The target is a transcriptional regulator from Cyanophyceae.

Target sequence: MNNSNAYIELLKSFPPRPITVESELIATQETSDSLLDKGELTPDECDYLNLLGMLVYEYEQTLEPIPDIYGVELLNALI

Starting antibody Fv, numbered sequentially along each chain: VH: QVQLVQSGAEVKKPGSSVKVSCKASGYSASYHRMHWVRQAPGQGLEWIGYINPSSGSTEYNQKFKDKATITADESTNTAYMELSSLRSEDTAVYYCARSSLFNAYWGQGTLVTVSS VL: DIQMTQSPSTLSASVGDRVTITCSASSSVYFLHWYQQKPGKAPKLLIYTASNRASGVPARFSGSGSGTEFTLTISSLQPDDFATYYCHQYSSSPWTFGQGTKVEVK

Predicted structure:
């Protein structure tokens, strides 16, 4: 039910799209950070951030897991 | 995925300073803010501030504005937090965290002990 | 600053119990997260935005609520679930945590 003019203007200012490459991740994250920095978020801004957050989350699930870096760092320190 | 590895424990005297490092590996740290959170012994979690590594912009919890200085080196994917004018009440575990809206990755924590 | 108040501060429970932890915010919060922390370990994200389980979190964990009142529920407590739980708001700086709820063996 958030089809107000304010929500539509958010969509127009940065149209959200599925993220497939790092440049899209950067742009989506910067848009999210800019809104968070504004503070005093409206319900429309919260919904829009939620949408951007879901897109970032989905992209991050496609990235390969990293081995436990603490274990590797410890081994290197002992050698 | 992202792994965060912090520098080792520190024992410091009152009045001195300490600089804790947090190195990210995986995809670049430049894309997400690096937060710092403290946990005093037996206490809960307190947010200190963050840095956006790509722009260098920072925000601080007002409580820590004159205590903490957060910096980053984008080329090494490493964030730093310096604590100045250390007092015994600054004794705590200090965590770095890569936190977006729906993901959170935490470093292992760095114990800073301030004692005479 | 938005204050986050958890209840109870400590909870004694047995394996198999249904555990409920509440979090009350001093003003409305949209991005409310739940963390689990075990001694000597960093916090681990369990629930984001009130009700969504993070990747790899067992189905026995659920969250609910909106506005100023939120609940974390563990439907059937397991040995691995004895820990301290924190709510955390990511809606308004400074981003604040609840004081924590320790779930311990009865």
């Amino acid at each position: 039910m958030n089809n107000s003019n304010a929500y539509i203007e958010l969509l127009k200012s940065f149209p959200p799209r599925p993220i497939t490459v790092e440049s899209e991740l950067i742009a989506t994250q910067e848009t999210s950070d800019s809104l968070l920095d504004k503070g005093e978020l409206t319900p429309d801004e919260c919904d829009y951030l939620n949408l951007l957050g879901m897109l970032v989350y989905e992209y991050e699930q496609t990235l390969e897991p990293i081995p436990d870096i603490y274990g590797v760092e410890l081994l290197n320190a002992l050698i | 995925q992202v792994q965060l590895v912090q520098s080792g424990a520190e024992v410091k005297k009152p009045g001195s300073s300490v600089k804790v490092s947090c190195k990210a590996s995986g995809y670049s740290a430049s894309y997400h803010r690096m937060h710092w959170v403290r946990q005093a012994p037996g206490q809960g979690l307190e947010w200190i501030g963050y840095i956006n590594p790509s722009s260098g912009s920072t925000e601080y919890n007002q409580k820590f504005k004159d205590k903490a200085t957060i910096t980053a080196d984008e080329s090494t994917n490493t964030a730093y937090m310096e604590l100045s004018s250390l007092r015994s009440e600054d004794t705590a575990v200090y965590y770095c965290a890569r936190s977006s809206l729906f993901n959170a990755y935490w470093g292992q924590g760095t114990l800073v002990t301030v004692s005479s | 600053d938005i204050q986050m108040t958890q209840s109870p501060s400590t909870l004694s429970a047995s394996v198999g119990d249904r555990v409920t932890i509440t979090c009350s915010a001093s003003s409305s919060v949209y991005f409310l997260h739940w963390y689990q922390q075990k001694p000597g370990k960093a916090p681990k994200l369990l629930i984001y935005t009130a009700s969504n389980r993070a990747s790899g979190v067992p189905a026995r964990f659920s969250g609910s609520g909106s506005g100023t009142e939120f609940t974390l529920t563990i439907s059937s407590l397991q040995p691995d679930d004895f820990a301290t739980y924190y709510c955390h708001q990511y809606s308004s700086s400074p981003w604040t945590f609840g004081q924590g709820t320790k779930v311990e063996v009865k």

All structures and outcomes here are computed predictions, and none has been checked by experiment.

Problem: What does glycine in place of light-chain Ser92, in CDR-L3, do?

Solution: Predicted binding is stronger, and this variant becomes the baseline. Serine has no steady contact, while glycine grazes target Leu36 and Asp37. The antibody shifts, and light-chain Phe31 takes over from heavy-chain Leu101 against target Leu36. Glycine's small size or flexibility may permit this repositioning.

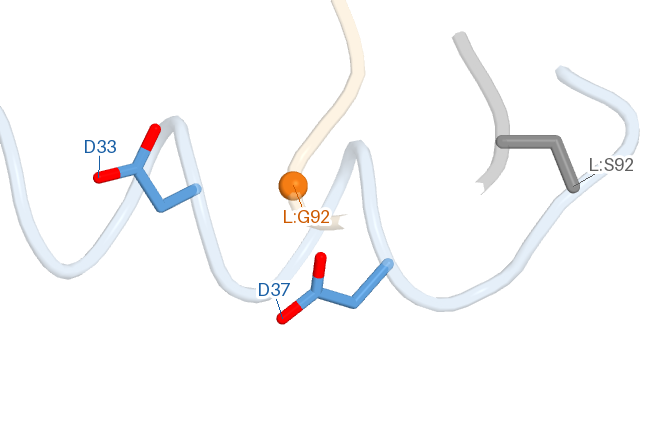
Glycine in place of light-chain Ser92 near target Asp33 and Asp37, with the old side chain gray, the new residue orange and the target blue. Dashes in these pictures mark polar contacts in a single prediction; some don't hold up in repeat predictions, and the text doesn't count them.

Problem: How does valine in place of light-chain Tyr90, also in CDR-L3, fare?

Solution: It weakens predicted binding. Tyrosine rests against target Leu36, which the shorter valine apparently cannot reach. The pose moves, and heavy-chain Ser100 loses its hydrogen bond to target Glu60.

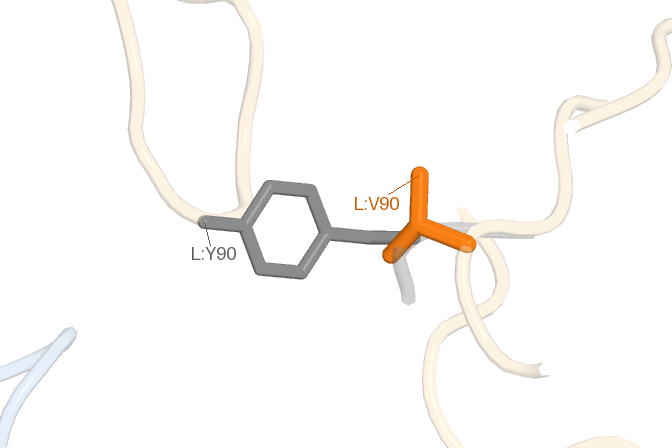
Valine in place of light-chain Tyr90, with no target residue near enough to draw.

Problem: What follows from tyrosine in place of light-chain Phe31, in CDR-L1, with serine in place of light-chain Gly92?

Solution: Predicted binding is weaker. Phenylalanine lies against target Leu36 and Leu49; tyrosine keeps Leu49 and hydrogen-bonds to target Asn50, but leaves Leu36. Serine forfeits glycine's faint contacts. Undoing the earlier gain could account for the decline, so tyrosine's own effect is uncertain.

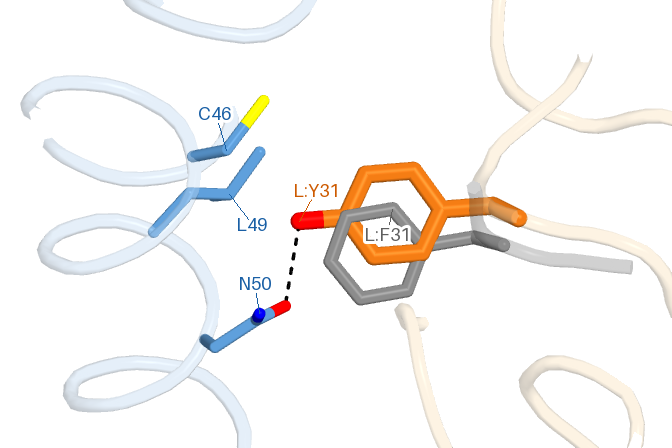
Tyrosine in place of light-chain Phe31, beside target Cys46, Leu49 and Asn50.

Problem: What about phenylalanine in place of heavy-chain His32, in CDR-H1, and valine in place of heavy-chain Ser100, in CDR-H3?

Solution: Predicted binding is about the same, and the baseline stays. Phenylalanine keeps histidine's contact with target Gln29 and adds Leu25. Valine trades serine's hydrogen bond to target Glu60 for packing against Gln29 and Val56. Gains and losses may cancel in the shifted pose.

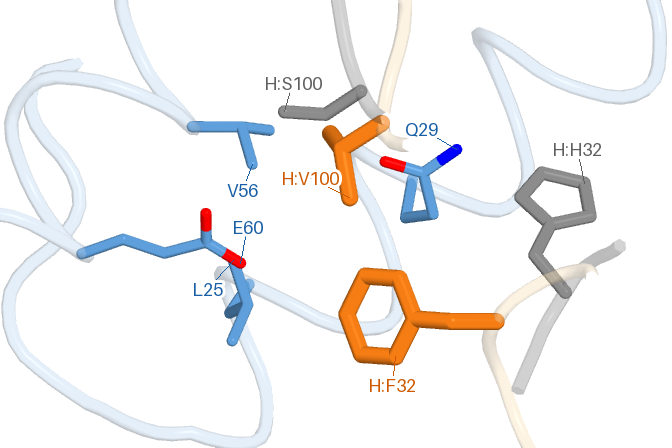
Phenylalanine and valine in place of heavy-chain His32 and Ser100, near target Leu25, Gln29, Val56 and Glu60.

Problem: How does a variant fare with lysine in place of heavy-chain His32, asparagine in place of heavy-chain Arg33 and histidine in place of light-chain Tyr30?

Solution: Predicted binding is far weaker. Lysine still meets target Gln29, but neutral asparagine cannot reproduce arginine's salt bridges to target Asp33 and Asp37. Histidine retains target Cys46 while dropping tyrosine's hydrogen bond to Asn50. Both polar losses plausibly contribute.

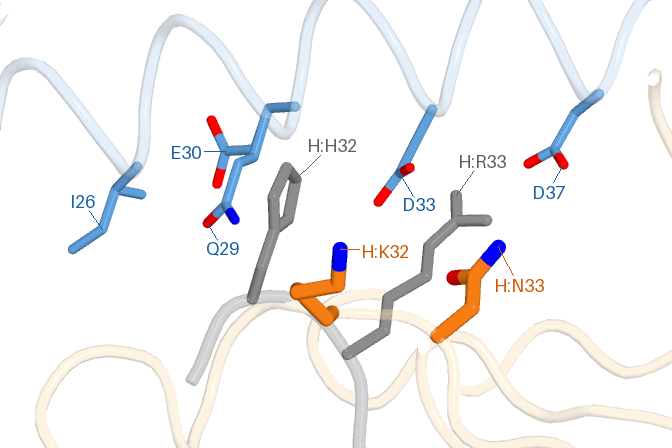
Lysine and asparagine in place of heavy-chain His32 and Arg33, near target Gln29, Asp33 and Asp37.

Problem: What happens with leucine in place of light-chain Tyr30 and tryptophan in place of light-chain Tyr90?

Solution: The pair gives weaker predicted binding. Leucine keeps target Cys46 and adds Leu41, but has no hydroxyl to bond with target Asn50. Tryptophan meets target Leu36, as tyrosine does. Either the missing bond or the bulkier ring could be costly.

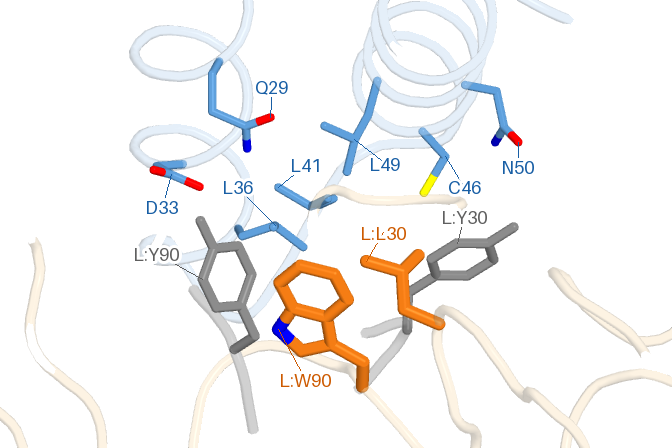
Leucine and tryptophan in place of light-chain Tyr30 and Tyr90, near target Leu36, Leu41, Cys46 and Asn50.

Problem: What is the effect of threonine in place of heavy-chain Ser54, in CDR-H2, with asparagine in place of heavy-chain Ser100?

Solution: Binding is predicted to be weaker. Threonine brushes target Glu30, where serine has no steady partner, and asparagine preserves the hydrogen bond to target Glu60. Several packing contacts disappear elsewhere, including heavy-chain Leu101 against target Gly53, which may matter more.

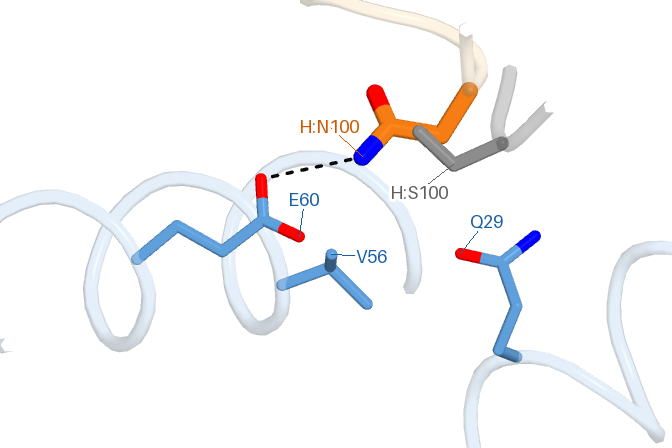
Asparagine in place of heavy-chain Ser100, near target Gln29, Val56 and Glu60.

Problem: What comes of isoleucine in place of heavy-chain Phe102 and serine in place of heavy-chain Tyr105, both in CDR-H3, plus isoleucine in place of light-chain Phe31?

Solution: Predicted binding becomes much weaker. Heavy-chain Phe102 spans target Gly53, Met54 and Tyr57, whereas isoleucine reaches only Tyr57. Serine loses tyrosine's contact with target Glu60, and the light-chain isoleucine exchanges target Leu36 and Leu49 for Cys46. The smaller side chains probably cover these helices less well than the rings.

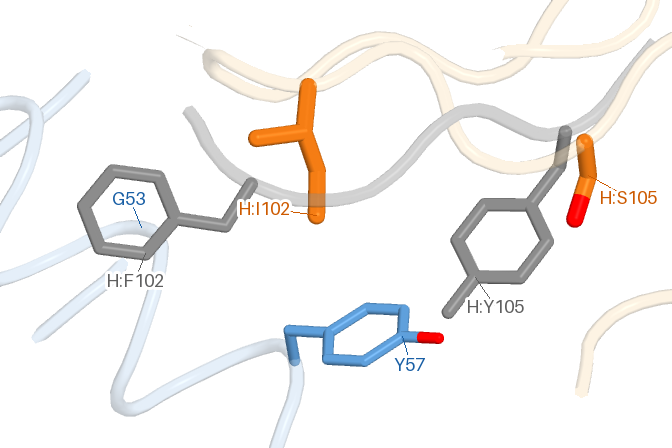
Isoleucine and serine in place of heavy-chain Phe102 and Tyr105, with target Gly53 and Tyr57.

Problem: How do serine in place of heavy-chain Ala29, in CDR-H1, and leucine in place of light-chain Tyr90 perform?

Solution: Together they weaken predicted binding. Alanine's backbone hydrogen bond to target Glu22 disappears, and leucine only skims target Leu36. As with valine, an aliphatic group seems a poor substitute for this tyrosine, though serine may share responsibility.

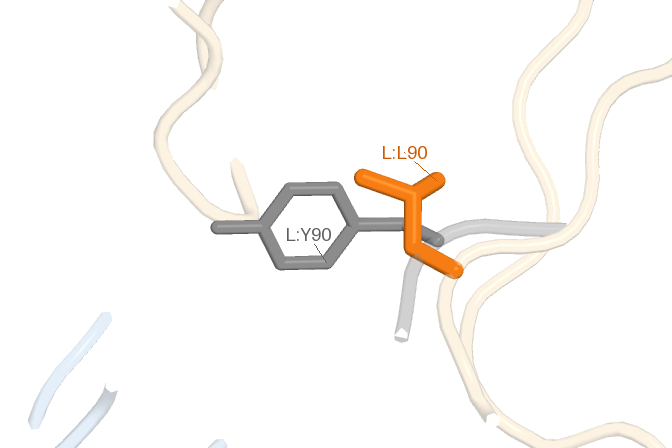
Leucine in place of light-chain Tyr90, with no target residue within drawing range.

Problem: What does tryptophan in place of light-chain Tyr90 do alone?

Solution: Predicted binding is far weaker. Contact with target Leu36 survives, but the antibody moves, and heavy-chain Ser100 and Asn103 lose interactions with target Glu60. The larger ring may fit poorly. The contacts do not settle why the penalty is milder alongside light-chain Leu30.

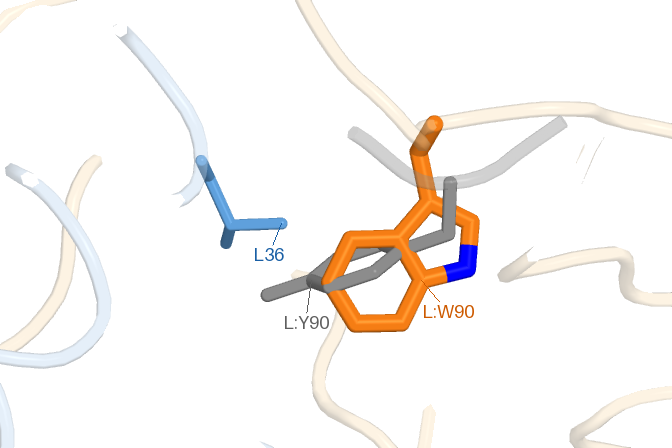
Tryptophan in place of light-chain Tyr90, beside target Leu36.

Problem: What results from alanine in place of heavy-chain Tyr31 with phenylalanine in place of heavy-chain His32?

Solution: Predicted binding is stronger, making this the new baseline. Tyrosine has no steady contact, yet little alanine nestles against target Leu25 and Ile26. Phenylalanine keeps target Gln29 and adds Leu25 and Val56. The pair seems to match this largely hydrophobic patch better, though neither change is tried alone.

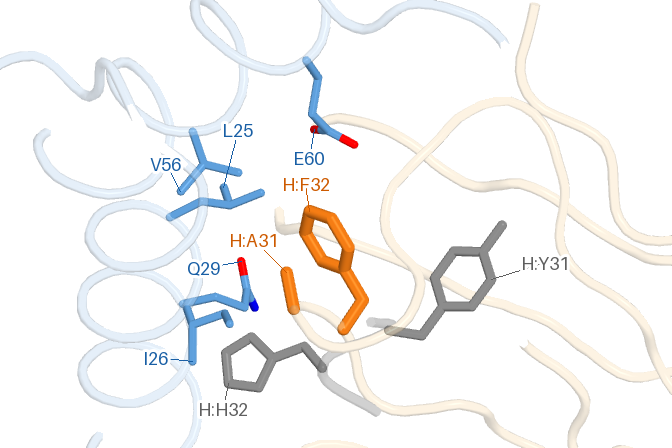
Alanine and phenylalanine in place of heavy-chain Tyr31 and His32, near target Leu25, Ile26, Gln29 and Val56.

Problem: On the heavy chain, what do isoleucine in place of Gly26, asparagine in place of Ser100 and valine in place of Leu101 do?

Solution: They make predicted binding much weaker. Isoleucine firms up a faint contact with target Ile66, asparagine keeps the bond to target Glu60 and adds Val56, and valine retains target Leu49 and Gly53. The cost may lie elsewhere: heavy-chain Ala31 leaves target Leu25, and light-chain Phe31 leaves target Leu36 and Leu41.

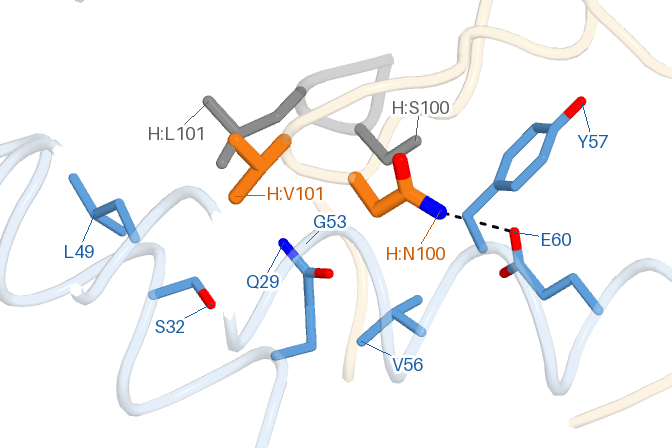
Asparagine and valine in place of heavy-chain Ser100 and Leu101, near target Leu49, Gly53, Val56 and Glu60.

Problem: How does alanine in place of heavy-chain Tyr50, in CDR-H2, fare with arginine in place of heavy-chain Ser100?

Solution: Predicted binding is far weaker. Arginine replaces serine's hydrogen bond with a salt bridge to target Glu60 and also meets Gln29, while alanine loses a marginal contact with target Asp37. Heavy-chain Ala31 loses target Leu25 and Ile26, suggesting that the salt bridge does not repay the disturbed packing.

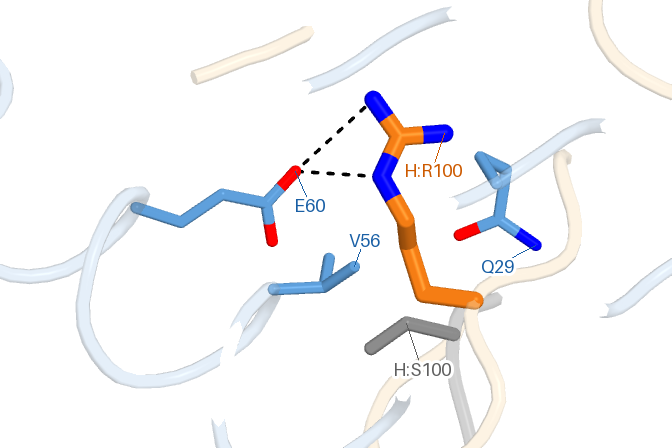
Arginine in place of heavy-chain Ser100, near target Gln29, Val56 and Glu60.

Problem: What is the effect of asparagine in place of heavy-chain Arg33 by itself?

Solution: Weaker binding is predicted. Salt bridges to target Asp33 and Asp37 give way to a hydrogen bond with Asp33, and heavy-chain Tyr50 gains one with target Asp37. These neutral bonds apparently cannot replace a positive charge facing acidic residues.

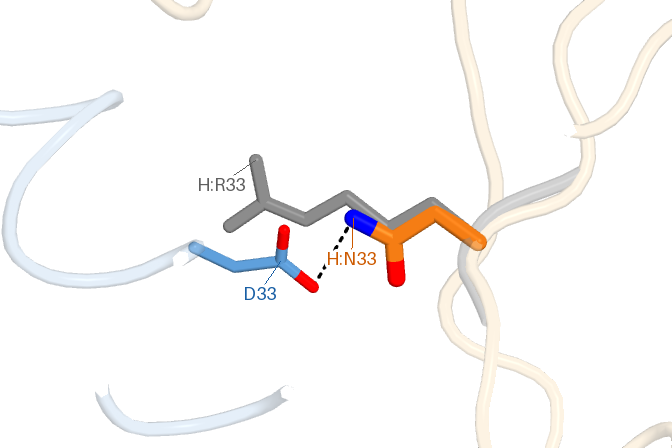
Asparagine in place of heavy-chain Arg33, beside target Asp33.

Problem: What happens with tyrosine in place of heavy-chain Ser54, aspartate in place of heavy-chain Ser100 and tyrosine in place of light-chain Ser91?

Solution: Predicted binding is stronger, and all three changes join the baseline. Heavy-chain Tyr54 packs against target Ile26 and light-chain Tyr91 against target Leu41, where the serines only graze target Glu30 and Leu36, respectively. Aspartate gives up the hydrogen bond to target Glu60 and puts a like charge beside it. The new packing may outweigh that repulsion, but no change is isolated.

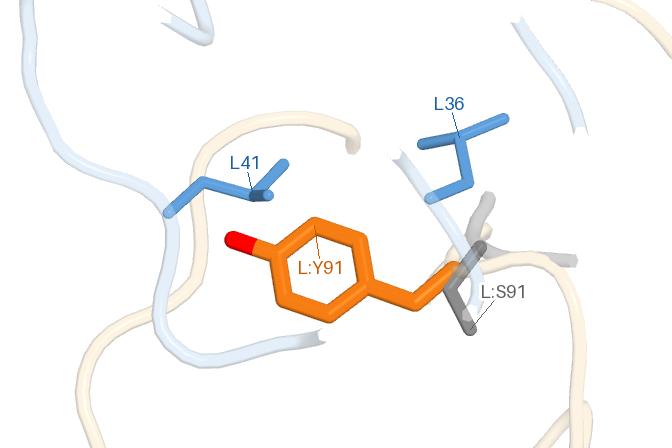
Tyrosine in place of light-chain Ser91, near target Leu36 and Leu41.

This variant is the best overall, with far stronger predicted binding than the start and a confidently modelled interface. It carries heavy-chain Ala31, Phe32, Tyr54 and Asp100, plus light-chain Tyr91 and Gly92.

Final sequence: VH: QVQLVQSGAEVKKPGSSVKVSCKASGYSASAFRMHWVRQAPGQGLEWIGYINPYSGSTEYNQKFKDKATITADESTNTAYMELSSLRSEDTAVYYCARSDLFNAYWGQGTLVTVSS VL: DIQMTQSPSTLSASVGDRVTITCSASSSVYFLHWYQQKPGKAPKLLIYTASNRASGVPARFSGSGSGTEFTLTISSLQPDDFATYYCHQYYGSPWTFGQGTKVEVK

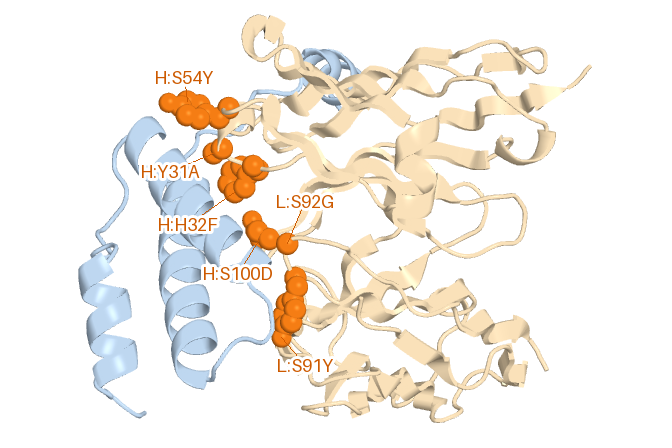
The final complex, with the target pale blue, the antibody pale orange and changed side chains as orange spheres.

The predictions favor close hydrophobic cover of this target's helices. Heavy-chain Ala31, Phe32 and Tyr54 supply small and aromatic groups around target Leu25, Ile26 and Val56, while heavy-chain Phe102 spreads a ring over target Gly53, Met54 and Tyr57. Light-chain Phe31, Tyr90 and Tyr91 cover target Leu36, Leu41 and Leu49, with glycine preferred to serine at light-chain position 92.

They also favor a positive heavy-chain Arg33 facing target Asp33 and Asp37 and, less certainly, light-chain Tyr30 bonding to target Asn50. They argue against swapping light-chain Tyr90 for an aliphatic residue or tryptophan, shrinking several contacting rings together, or adding contacts at the expense of existing packing. The best side chain at heavy-chain position 100 remains uncertain, since it never changes alone.